Interviewer: The target is a META domain-containing protein from Flavobacterium, possibly just one domain of it: MKTTKHTLLLLGIFTFMILSGCSSKKTTVHYKRQWMLVSFKEYTKEFLIEKKAALNLSSIEGESNTEAGTAYMGCNNMRLTATFSGNDKVTFSNLISTKMFCPGNLENDFTTAIAKTNRYKIEGHFLYLYDEKEQQMKFVAADWD

The starting design is a 63-residue minibinder: QELARFARNLSPNAENFRRFYRSVPRDVRRYKRWGLTDAQVRRLLRRRFDRLVAEARAAKAAQ

The predicted pose of the binder on its target:
Amino acid sequence: MKTTKHTLLLLGIFTFMILSGCSSKKTTVHYKRQWMLVSFKEYTKEFLIEKKAALNLSSIEGESNTEAGTAYMGCNNMRLTATFSGNDKVTFSNLISTKMFCPGNLENDFTTAIAKTNRYKIEGHFLYLYDEKEQQMKFVAADWD
Amino acid sequence: QELARFARNLSPNAENFRRFYRSVPRDVRRYKRWGLTDAQVRRLLRRRFDRLVAEARAAKAAQ
């Protein structure tokens, strides 16, 4: 009798997971938005918003899993490539920037952090970027009403 | 049309201030939703307003 109870619980969990897997063919994540930077290092949210610090992934000119994007940290206009894979992985590459002198550290800090990024999470209207160890940046969708 | 010509004679700075005031309710709601305190929102909006004033003064001085 005891083994039957544990077997029924395991079968129930297994059956639920199998049904979810079979019926879930689309695992799309809506990362194709303009993302406003609202948490990064010691910078205040007020400062980031005033700089209009943003990562824009809403434009698509390339292949399906490789997104051409732009970034702005209050100074130079930057272009980059975002490559998404699985449910939680992203890398950024091919960063090209205009070359104005920029006071402060925000742009350099951003380019350093984005180069180390290897994971992402989207929860509602928030995008989180992680390096190997920890969350580095938090964004909010600009088109969130 | 006479209204179109009259509208072109309005100061560009007046339209910038009108646009700023129209955006305030939405921007306050948005910034608070993003997690700013009331004090942070007030400071942000005050600096944006002060920038509009500075731009208006610079435009007048260039006449």

Where do the two meet?

Designer: Every structure and every effect on binding here is computed, and none is measured. The site centres on a target helix carrying Lys45, Glu46, Ile49 and Glu50. The binder's Tyr31, Trp34, Leu36 and Leu44 gather around Ile49, and Trp34 also reaches target Met36 and Val140. The binder's Arg43, Arg47 and Arg51 form salt bridges with the two glutamates, while its Arg33 meets the target's terminal loop.

Interviewer: Is Arg33Ser harmful or helpful to the complex with the target?

Designer: Harmful, by prediction. Arg33, on the binder's second helix, lies against target Trp144 and hydrogen-bonds to the backbone of Trp144 and Asp145. The serine variant has no reliable placement on the target, probably because so short a side chain cannot reach that loop.

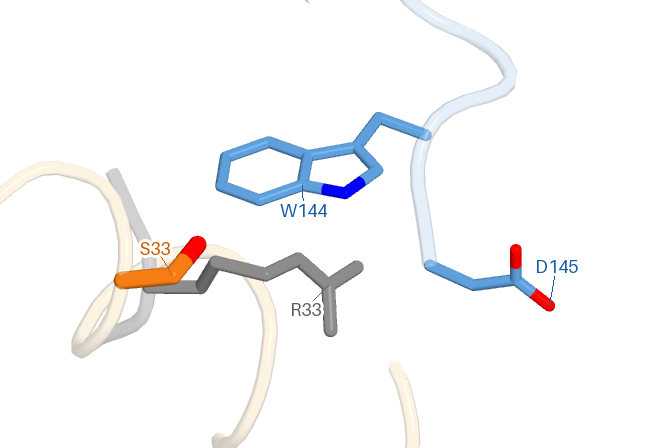
Arg33Ser is shown beside target Trp144 and Asp145, with the old side chain gray, the new one orange and the target's residues blue. The close-ups each come from a single predicted structure, whose polar contacts are dashed; the text goes by what most predictions agree on, which may be fewer bonds.

Interviewer: Is Leu44Tyr harmful or helpful?

Designer: Harmful, apparently, in the model. Leu44, on the binder's third helix, rests against target Ile49 and Glu50. With tyrosine the arrangement becomes uncertain, which suggests that the space does not suit a large ring with a polar tip.

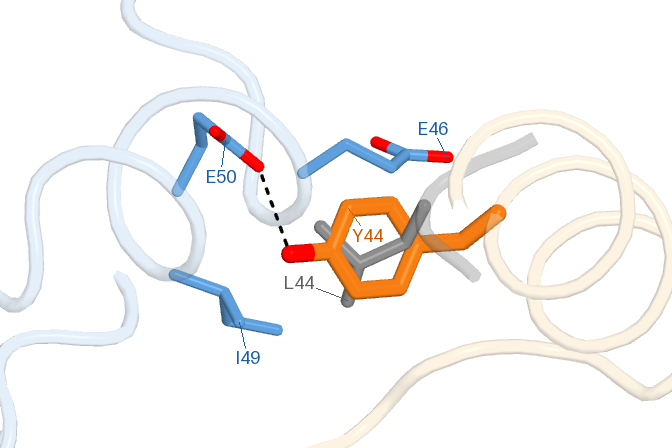
Leu44Tyr is shown with target Glu46, Ile49 and Glu50.

Interviewer: Is the Leu44Glu variant going to bind the target worse?

Designer: Yes, it is predicted to bind far worse, and no dependable complex emerges. The swap takes a hydrophobic partner from target Ile49 and would put a negative charge near target Glu46 and Glu50, so repulsion is a likely part of the cost.

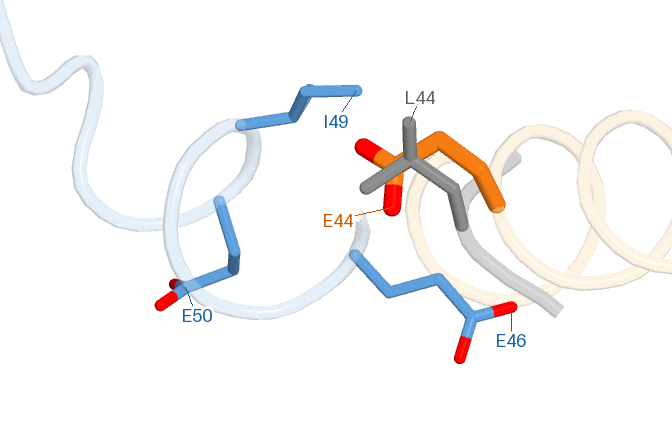
Leu44Glu is shown with target Glu46, Ile49 and Glu50.

Interviewer: How would Gly35Tyr change the binder's engagement with the target?

Designer: It greatly weakens predicted engagement. Gly35, in the loop between the binder's second and third helices, only grazes target Lys45, yet the variant cannot be placed with confidence. Glycine allows backbone angles that other residues resist, so tyrosine may distort the turn, or it may simply lack room.

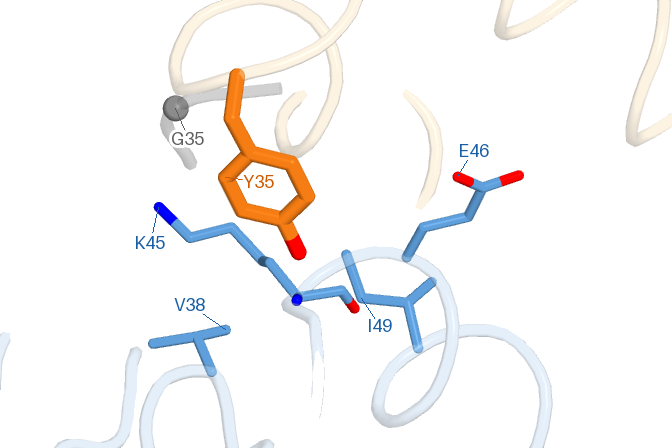
Gly35Tyr is laid onto the earlier design's pose, with target Val38, Lys45, Glu46 and Ile49.

Interviewer: Does Arg47Tyr harm or help the complex?

Designer: It harms the modelled complex. Arg47, on the binder's third helix, forms salt bridges with target Glu46 and Glu50 and leans on the latter. Tyrosine leaves the docking unsettled. Its rigid ring may fit poorly beside those glutamates, though this swap cannot separate added bulk from lost charge.

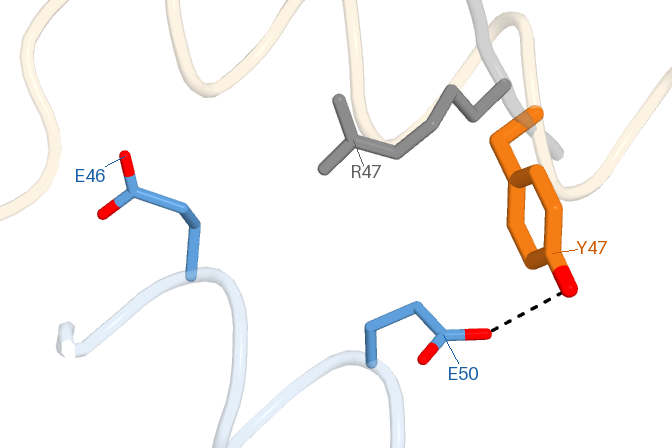
Arg47Tyr is shown with target Glu46 and Glu50.

Interviewer: Is Arg30Ala harmful or helpful?

Designer: Harmful, the prediction suggests. Arg30, on the binder's second helix, just brushes target Ala142 and Trp144, which hardly explains why the alanine variant finds no clear position. A long, positive side chain may be useful near a target loop that carries Asp143 and Asp145.

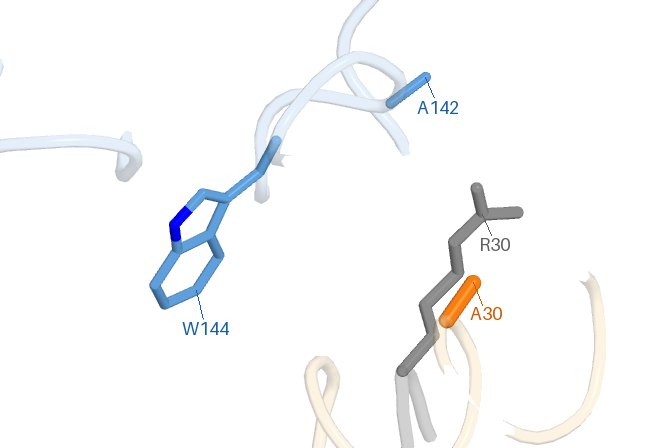
Arg30Ala is shown with target Ala142 and Trp144.

Interviewer: Will the Tyr31Pro variant bind worse?

Designer: Yes, far worse, as computed. The binder's Tyr31 lies against target Ile49, and with proline there is no trustworthy fit. The swap removes both the ring and a backbone hydrogen-bond donor, so it could cost packing and disturb the second helix together.

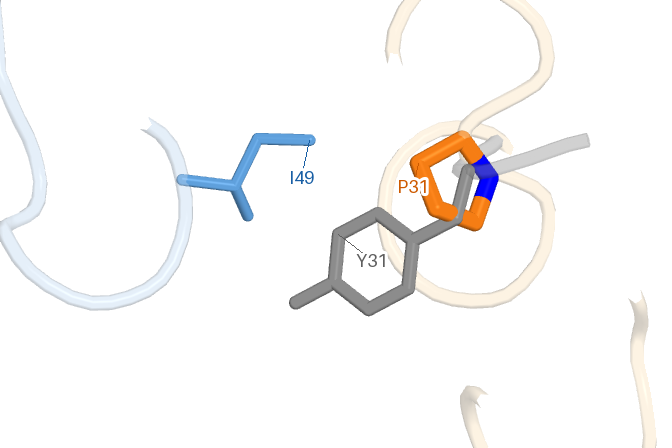
Tyr31Pro is laid onto the earlier design's pose, with target Ile49.

Interviewer: How would Arg30Leu + Arg51Lys change engagement?

Designer: It sharply weakens modelled engagement. Beforehand, binder Arg30 lightly touches target Ala142 and Trp144, and binder Arg51 pairs with target Glu50. Afterwards the contacts are too uncertain to read. Leucine removes a charge and lysine shortens the reach of another, but neither swap can be blamed alone. The starting sequence remains the working design.

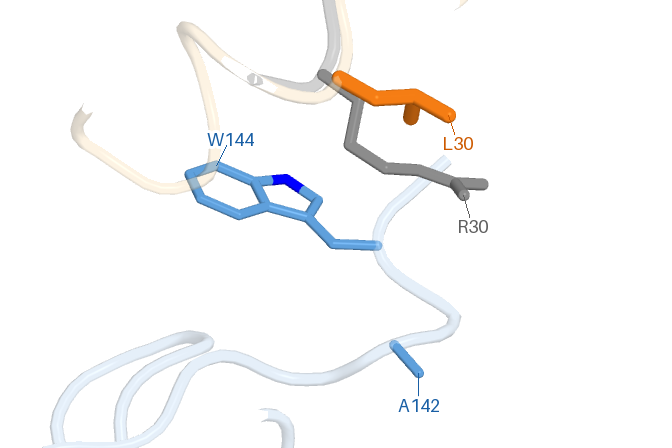
Arg30Leu is shown with target Ala142 and Trp144.

Interviewer: Is Arg30Lys + Leu44Val harmful or helpful to the complex?

Designer: Helpful, by prediction, and both swaps enter the working design. Binder Lys30 keeps the positive charge and hydrogen-bonds to the backbone of target Ala142, where arginine made only glancing contact. Binder Val44 sits against target Glu46 and Glu50, whereas leucine met Ile49 and Glu50. A compact hydrophobic group may suit the carbon stems of those glutamates, but the gain could come from either swap or both.

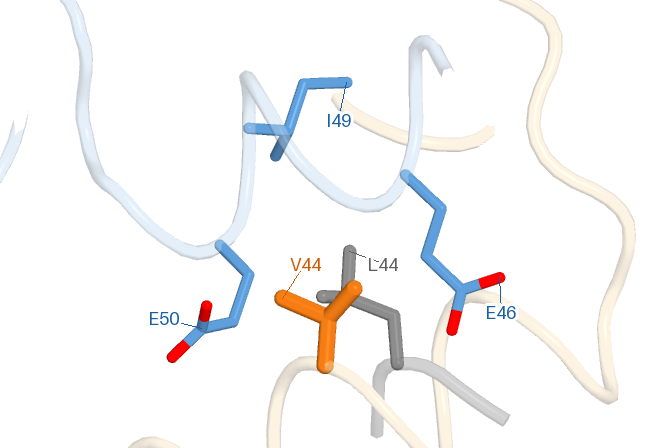
Leu44Val is shown with target Glu46, Ile49 and Glu50.

Interviewer: Is Asp38Glu harmful or helpful?

Designer: Helpful, apparently, in the model, so it is carried forward. Neither residue, near the start of the binder's third helix, makes lasting contact with the target. Elsewhere, binder Arg33 loses its hydrogen bond to the backbone of target Asp145. The contacts do not explain the gain, although glutamate generally suits a helix better than aspartate.

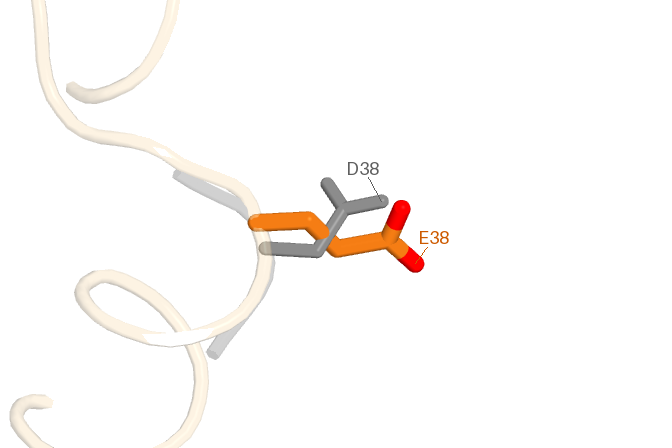
Asp38Glu is shown with no target residue close enough to draw.

Interviewer: Is the Lys30Asn + Leu36Phe variant going to bind worse?

Designer: Yes, it is expected to bind far worse. In the working design, Lys30 bonds to the backbone of target Ala142, and the loop residue Leu36 nestles against target Lys45, Glu46 and Ile49. The variant has no convincing placement. Asparagine may be too short or phenylalanine too bulky, and their effects cannot be separated.

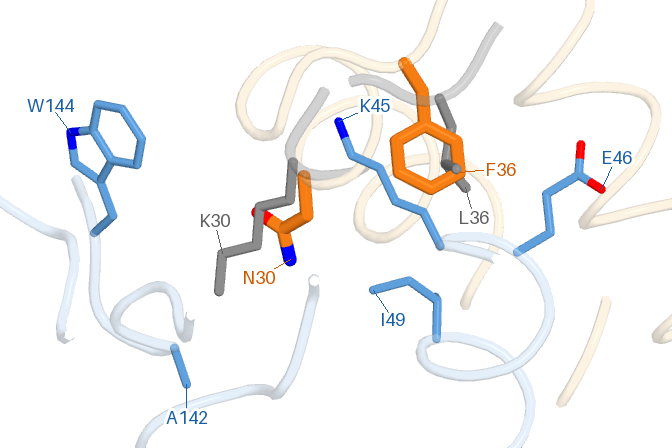
Lys30Asn + Leu36Phe is shown with target Lys45, Glu46, Ile49, Ala142 and Trp144.

Interviewer: How would Arg48Gln change the binder's engagement?

Designer: It strengthens predicted engagement and joins the working design. Arg48, on the binder's third helix, hydrogen-bonds to the backbone of target Ile49 but lies against target Lys52, another positive charge. Neutral glutamine bonds to the backbone of both Ile49 and Glu50 on the target and rests on Glu50. Less repulsion and the added bond plausibly outweigh two changes elsewhere: binder Arg47 loses its salt bridge to target Glu50, and binder Arg51 comes near the like-charged target Lys51.

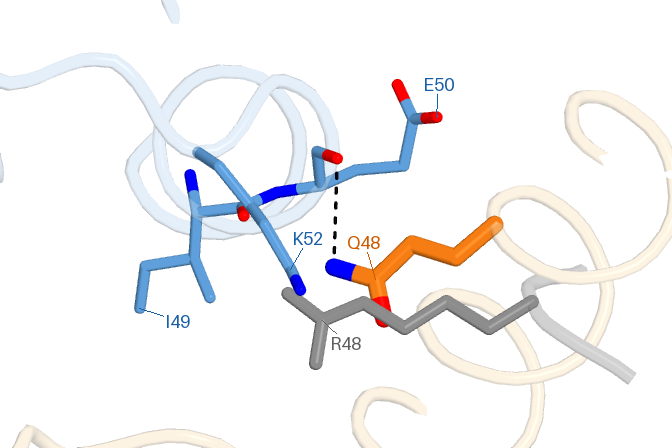
Arg48Gln is shown with target Ile49, Glu50 and Lys52.

Interviewer: Is Arg47Ala harmful or helpful to the complex?

Designer: Neither; it is predicted to be roughly neutral, and the working design keeps arginine. Alanine gives up the salt bridge with target Glu46 but still touches target Glu50. That bridge seems dispensable in this design, which hints that tyrosine's trouble was bulk, although that swap was made in the starting sequence.

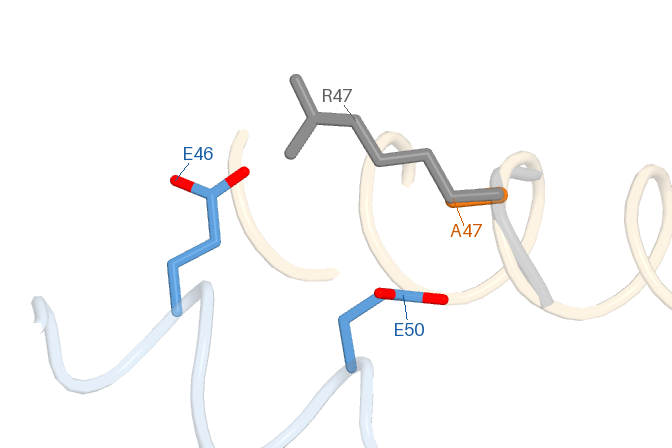
Arg47Ala is shown with target Glu46 and Glu50.

Interviewer: Is Arg19Met harmful or helpful?

Designer: Neither, apparently, as modelled, so Arg19 stays. This position on the binder's second helix has no persistent contact with the target in either form, which fits its indifference to losing the charge.

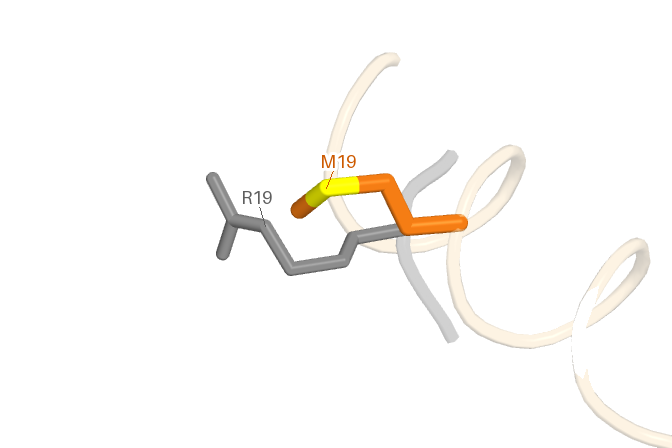
Arg19Met is shown with no target residue near enough to draw.

Interviewer: Will the Tyr31Leu variant bind the target worse?

Designer: Yes, far worse, according to the prediction. The binder's Tyr31 covers part of target Ile49, and the leucine variant settles into no reliable position. Leucine is hydrophobic and comfortable in a helix, so those qualities seem insufficient. Taken with proline, this points to tyrosine's broad ring, or possibly its hydroxyl.

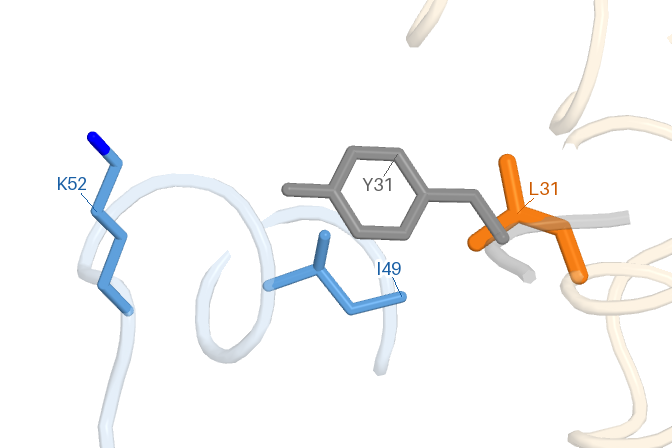
Tyr31Leu is shown with target Ile49 and Lys52.

Interviewer: How would Leu36Asp change engagement?

Designer: It severely weakens computed engagement. The binder's Leu36 fits against target Lys45, Glu46 and Ile49, and with aspartate the complex is poorly defined. A short, charged side chain probably makes a poor partner for Ile49 and may repel Glu46.

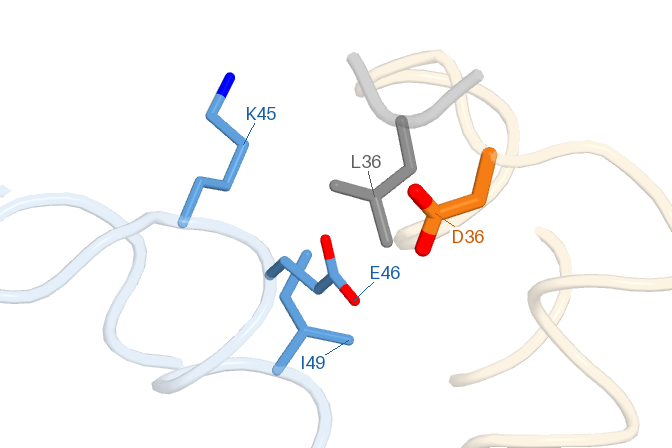
Leu36Asp is laid onto the earlier design's pose, with target Lys45, Glu46 and Ile49.

Interviewer: Which design comes out best overall?

Designer: The one carrying Arg30Lys + Asp38Glu + Leu44Val + Arg48Gln. It is predicted to bind far better than the starting design, and its interface is modelled with confidence. Its sequence is: QELARFARNLSPNAENFRRFYRSVPRDVRKYKRWGLTEAQVRRVLRRQFDRLVAEARAAKAAQ

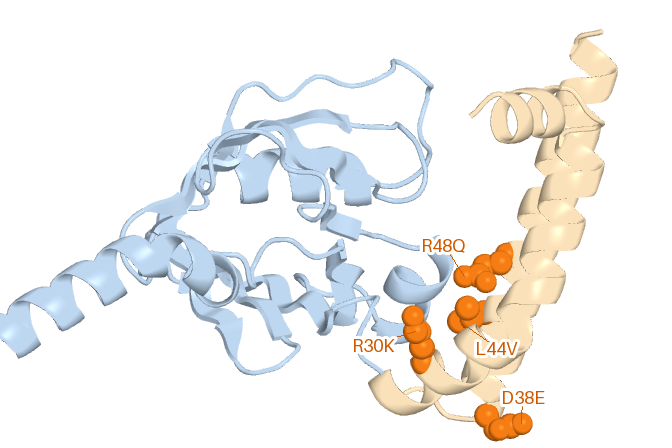
The whole final complex is shown with the target pale blue, the binder pale orange and the side chains that differ from the start as orange spheres.

Interviewer: What does this target want from a binder?

Designer: The predictions favor a hydrophobic cluster around target Ile49, made of binder Tyr31, Trp34 and Leu36, with Gly35 in the turn. Trp34 is never swapped, so its role is inferred from its contacts with target Met36, Ile49, Val140 and Trp144.

Toward the target's terminal loop, they favor long, positive hydrogen-bond donors, with binder Lys30 and Arg33 reaching the backbone of target Ala142 and Trp144. Along the target helix, they favor a modest hydrophobic side chain at binder position 44 and a neutral glutamine at 48. Lys30 and Val44 are supported only as a pair, and binder Glu38 helps without steady contact. Binder Arg43 and Arg47 pair with target Glu46, though alanine does about as well at 47.

On the binder, the predictions argue against acidic residues at 36 and 44, tyrosine at 35, 44 and 47, very short side chains at 30 and 33, giving up the ring at 31, and a positive charge at 48 beside target Lys52.